Scientist: A phenylalanine sits on a loop just past a helix of the target, a Pseudomonas protein of the chorismate–pyruvate lyase family.

The target sequence is MPAEFFETSTPLWLEQNDTTVHRGARDWLFDEGSLTRRLTELAGGQFSIDVLEEGFEILRPDECEVLQLDAGATGWVREVMLCGAGTPWVFARTVTARHVVENAGLALQSLGRRSLGDLLFDDEAFVRRPIEICQYPAQWLPEGQQTEGLWARRSRFDRDDTHVLVAEVFLTGFWGALMFPPAKP

The starting minibinder is MLSEEERNFLKFAEEMGLDEDPEVRKYMEEFMRKFREEREKSGGKIPDQELFLRLFAEFLEAIR

Modelled complex:
């Protein structure tokens, strides 16, 4: 495949059978277990969540497509940084339609510093669609984390007609922590 | 003689499967050589692990 199909403006999201990634990355990217629990173990108890952004925004075309919304739709967006020992490890972006926040019983505005991915994972009424991965466009990352070629995963969680999309980008600090884990308490 | 950082990186690369790709192995060798050169130049001004992780980020970008 020519390298230009990895251009940063429109990433290609691929399911497990359509990708070639080295086995260690595959183990993290396609793990359907609790990412937060796994990260907490890696952090030796020094895990924290920083809320970067939360509110209504115009959603990206790829997000509208997956959520079955018209192009240019407004949705609720929550962006957090999952940190180990103060180092950014995972950038997480959660999006859903405006009407889901306004009409469904989800307490999205009261999440505080909790991981929405874990809340969805623990709620048995949500069904997770297959994980897809891409190399995330650096321009979609927060300042200070804009490295090209970082692996991201996403899943859509469904409950009846409610769709919630969670994307998680594994940052350079995460891969560094696999070599130099934080000190144990 | 391998530093602690280089030993950890090689273990990481083996566990991740990175060393199975000949092209990636070229970048691994270049990265470790650059780390040794920069460590020598720094004379202790930059902690070894900080320098290693800075260069490691460049390595990840190179093998994307």

Colleague: That is the target's Phe180, met by the binder's first and third helices. Nothing here is measured: structures and binding effects are all model predictions. Each design is compared with the best so far, the incumbent.

Scientist: What does A57P do?

Colleague: It ranks far worse. The binder's Ala57 rests against target Thr172, but with proline no reliable complex is predicted. Proline lacks a backbone amide hydrogen and probably disrupts the third helix.

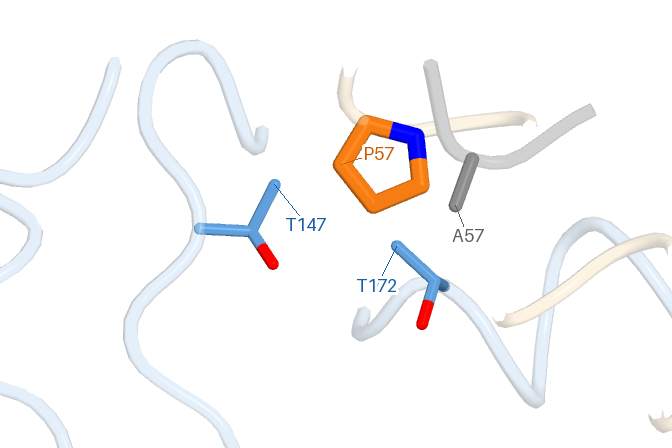
A57P near target Thr147 and Thr172, with the old side chain gray, the new one orange and target residues blue. In every panel, a dashed line is a polar contact in that particular model; some don't hold up in repeat predictions, and the text doesn't count them.

Scientist: And F52I?

Colleague: That design ranks worse. The binder's Phe52 covers target Met179 and Phe180, whereas isoleucine keeps only Phe180. The shorter, branched side chain seems unable to span both.

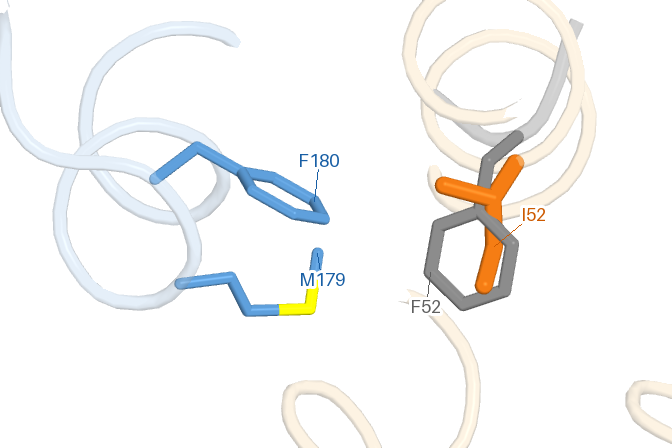
F52I beside target Met179 and Phe180.

Scientist: How about M16R with F56Y?

Colleague: Far worse, with no dependable placement. In the incumbent, Met16 lies against target Gly24, Ala25 and Trp175, and Phe56 against Trp175, Gly176 and Met179. A charge and a hydroxyl may suit this nonpolar surface poorly, though either swap could be responsible.

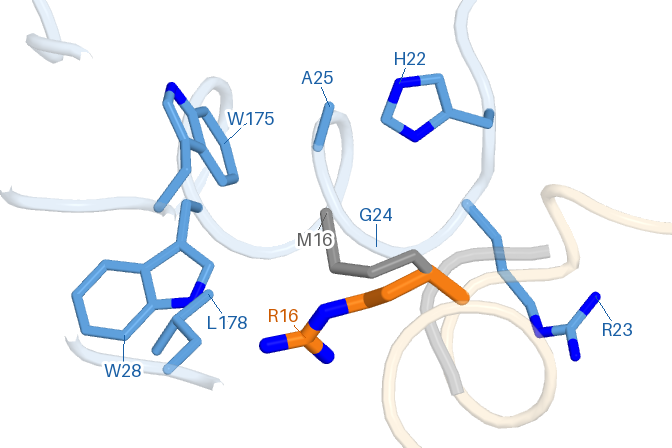
M16R, laid onto the earlier design's pose, near target His22, Arg23, Gly24, Ala25 and Trp175.

Scientist: What about E5I and G17E?

Colleague: The pair ranks far worse, and its position on the target becomes uncertain. The binder's Glu5 touches target Phe180, while Gly17 grazes target Arg23. The loop after the first helix may need glycine's flexibility, but neither swap is isolated.

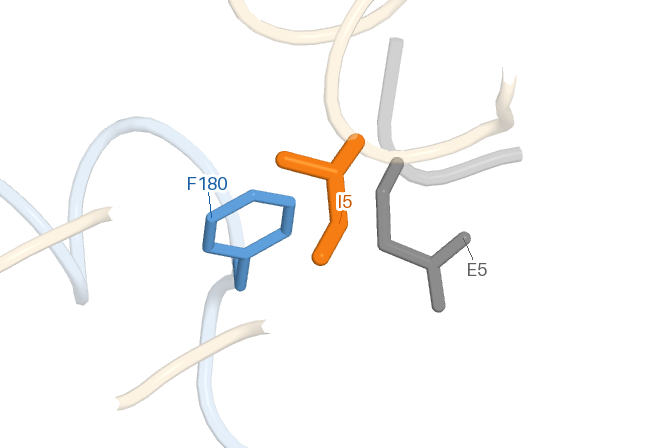
E5I beside target Phe180.

Scientist: Where does L60Y land?

Colleague: It ranks worse. The binder's Leu60 contacts target Thr172 and Trp175. Tyrosine keeps Trp175, hydrogen-bonds to it and reaches target Leu150, but gives up Thr172, while binder Phe56 loses target Gly176. The larger ring may disturb the fit nearby.

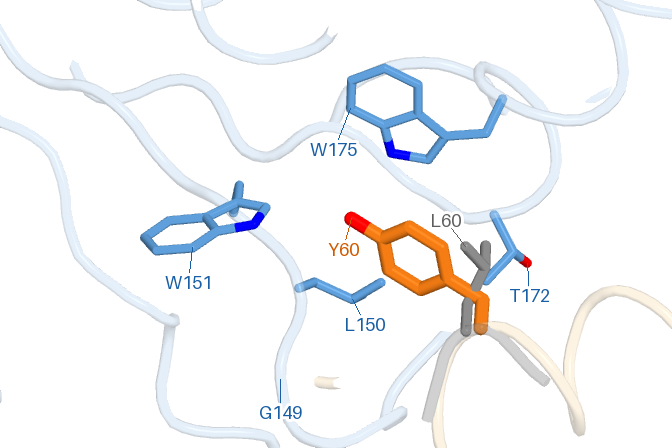
L60Y among target Leu150, Trp151, Thr172 and Trp175.

Scientist: And N8D with E15V?

Colleague: This design ranks far worse and has no trustworthy docking. The binder's Asn8 touches target Phe180 and hydrogen-bonds to the backbone of Met179, while its Glu15 brushes target Arg23 and Gly24. Aspartate cannot donate that hydrogen bond, and valine is a poor helix former, so both are suspects.

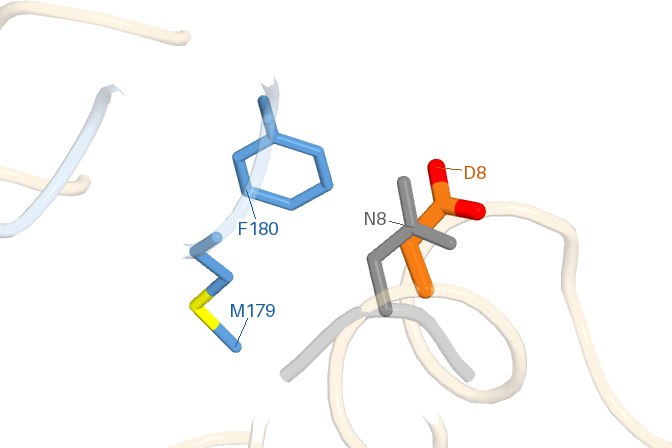
N8D beside target Met179 and Phe180.

Scientist: How do N8H and R64N fare?

Colleague: They rank better and carry forward. His8 keeps target Phe180, though not the hydrogen bond to Met179. At the binder's end, Arg64 leans on target Glu148 and Gly149, whereas Asn64 leaves Glu148 and hydrogen-bonds to the Gly149 backbone. A short amide may suit that loop, but the credit belongs to the pair.

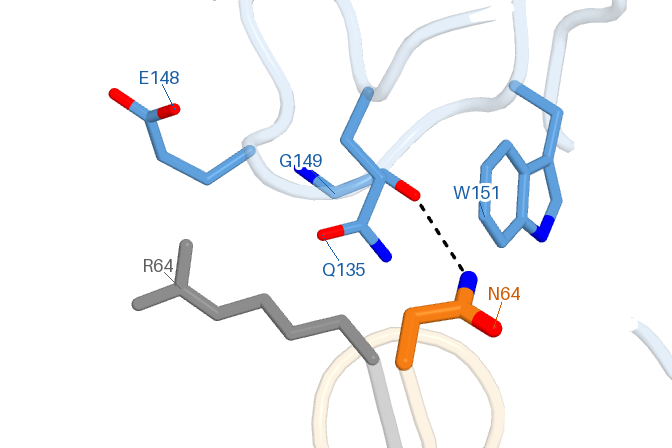
R64N near target Gln135, Glu148, Gly149 and Trp151.

Scientist: What happens with E15A and E20A?

Colleague: The design ranks worse. Ala15 gains a backbone hydrogen bond to target Arg23, and binder Met16 gains contact with target Ala25. However, the binder's loop loses its salt bridge from Glu20 to Arg23, which plausibly outweighs both gains.

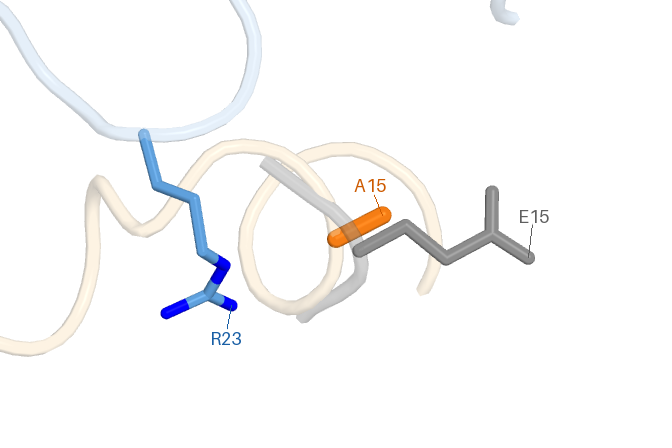
E15A beside target Arg23.

Scientist: And E40K?

Colleague: It ranks about level, so the incumbent stays. Neither side chain at this second-helix position makes lasting contact with the target, which probably explains why reversing the charge matters so little.

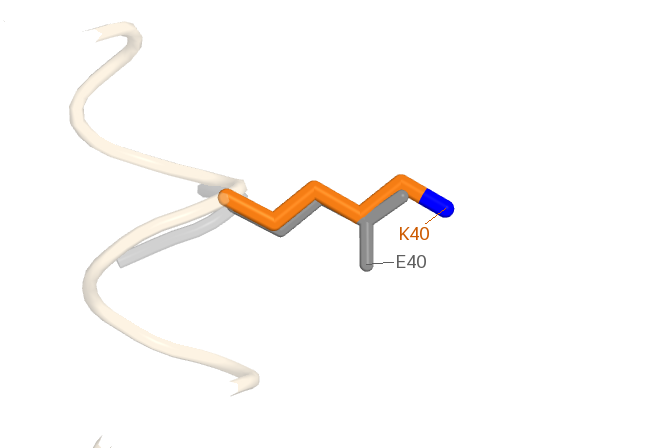
E40K, with no target residue close enough to draw.

Scientist: What of E15D with N64E?

Colleague: That combination ranks far worse. Asp15 only skims target Arg23 and Gly24. Glu64 keeps the hydrogen bond to target Gly149 and now touches Glu148. Repulsion between those glutamates could contribute, as could aspartate's weak preference for helices, but the contacts alone don't explain so large a drop.

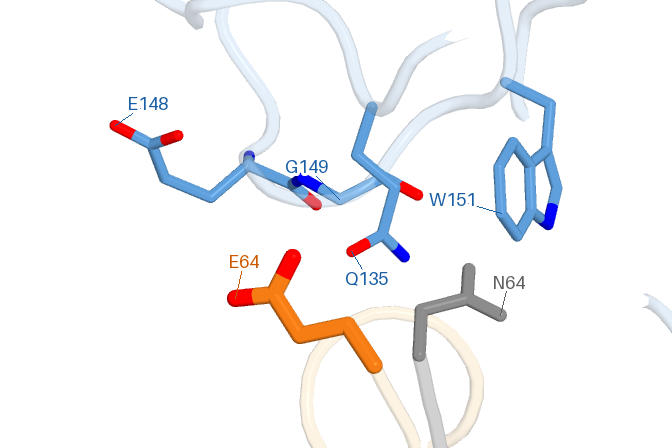
N64E near target Gln135, Glu148, Gly149 and Trp151.

Scientist: How about F12Y together with F52I?

Colleague: Worse than the incumbent. Like Phe12, Tyr12 in the first helix sits against target Leu178 and Met179. Ile52 again loses Met179, a likely cost, even though binder Asn64 gains a hydrogen bond to target Trp151.

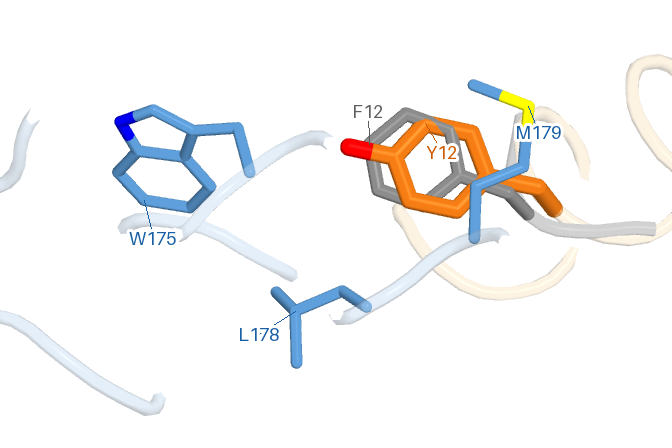
F12Y, from the paired design, near target Trp175, Leu178 and Met179.

Scientist: And F12Y alone?

Colleague: It ranks far worse. The ring keeps Leu178 and Met179, but the binder shifts: its His8 gains contacts, while its Glu14 and Met16 lose backbone hydrogen bonds to target Arg23 and His22, respectively. The hydroxyl may be awkward in this nonpolar spot. The contacts don't establish why the drop is smaller alongside F52I.

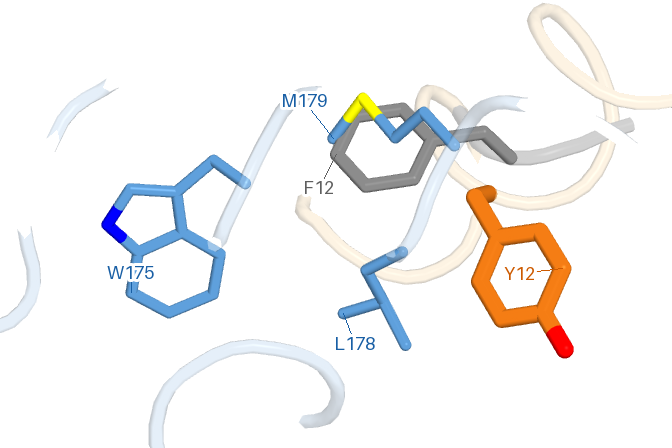
F12Y alone, near target Trp175, Leu178 and Met179.

Scientist: What does E20L do?

Colleague: This swap ranks far worse. Leucine cannot form the salt bridge to target Arg23, and the binder moves, gaining some contacts while its Glu5 and His8 leave target Phe180. Together with the design containing E20A, this suggests that the charge pair helps position the binder.

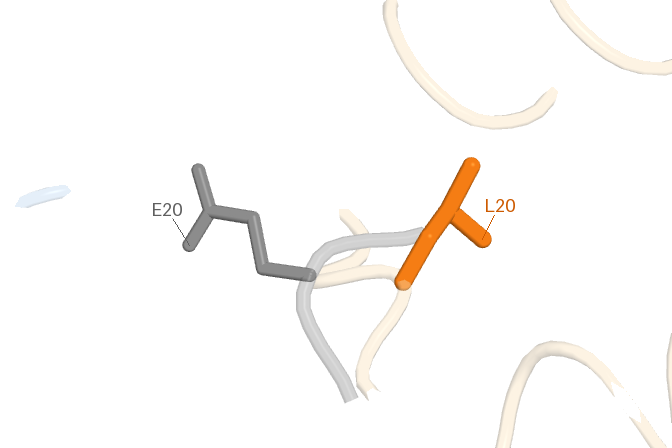
E20L, with the old binder laid onto the new pose and no target residue close enough to draw.

Scientist: And E5P with F56L?

Colleague: Together they rank far worse. Pro5 still touches target Phe180, but Leu56 holds only Trp175 and Met179, losing Gly176. Binder Met16 also loses target His22, and Leu53 loses Phe180. A flat ring may cover the surface glycine leaves open better than leucine does, though the proline could share the blame.

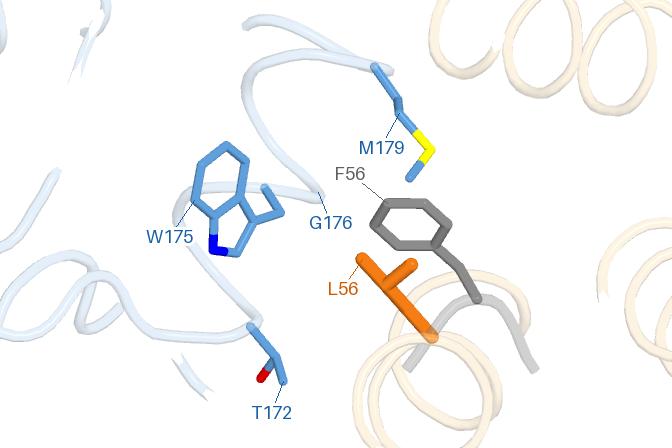
F56L near target Thr172, Trp175, Gly176 and Met179.

Scientist: How do F52M and I63V compare?

Colleague: They rank better, giving a new incumbent. Unlike isoleucine, Met52 retains both target Met179 and Phe180, perhaps because it is long and flexible. Neither Ile63 nor Val63 steadily touches the target. Nearby, binder Asn64 gains a backbone hydrogen bond to target Gln135 and settles against Trp151, while its nonpolar contact with Gly149 goes, as does binder Glu61's with target Thr147. Either swap could account for the improvement.

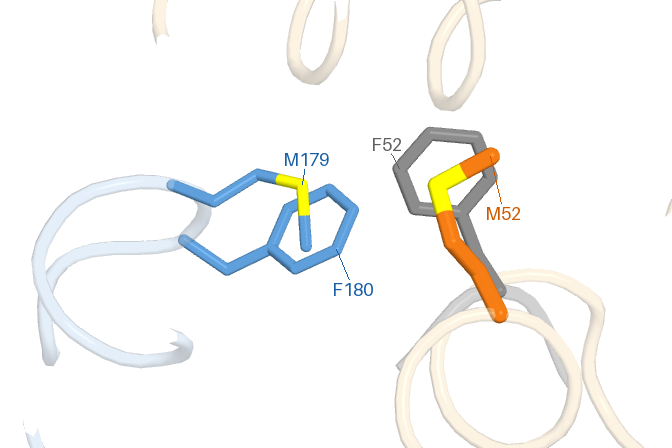
F52M beside target Met179 and Phe180.

Scientist: And V24A?

Colleague: It ranks better and is kept. The binder's Val24, in the second helix, has no stable target contact, and alanine just brushes target His22. Binder Asp21 gains a hydrogen bond to that histidine, while Met16 loses target Leu178. The smaller side chain may let the adjoining loop settle against His22.

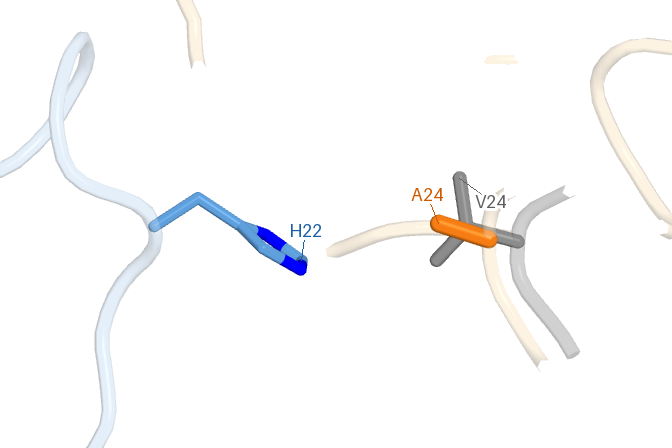
V24A near target His22.

Scientist: Which design is best overall?

Colleague: That last one, carrying N8H, V24A, F52M, I63V and R64N. It ranks far better than the start, with a confidently predicted interface.

Its sequence is MLSEEERHFLKFAEEMGLDEDPEARKYMEEFMRKFREEREKSGGKIPDQELMLRLFAEFLEAVN

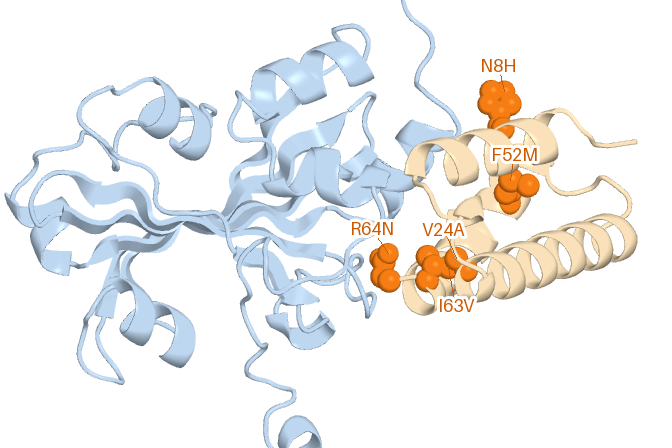
The final complex, with the target pale blue, the binder pale orange and side chains that differ from the start as orange spheres.

Scientist: So what does this target want from a binder?

Colleague: The predictions favor nonpolar cover over the target's Trp175, Gly176, Leu178, Met179 and Phe180. The binder supplies phenylalanines at 9, 12 and 56, methionine at 16, leucines at 53 and 60, and a side chain at 52 that reaches both Met179 and Phe180, such as methionine.

Around that core, they favor binder Glu20 paired with target Arg23, and a small residue at 24, with Asp21 meeting target His22. Binder His8 by target Met179 and Phe180, and Asn64 by target Gln135, Gly149 and Trp151, also belong to the best design, though they arrive only as a pair.

The predictions argue against proline at 57, tyrosine at 12 or 60, isoleucine at 52 and losing the charge at 20. On the weaker evidence of paired swaps, they also discourage replacing Met16, Gly17 or Phe56, or putting an acid at 8 or 64.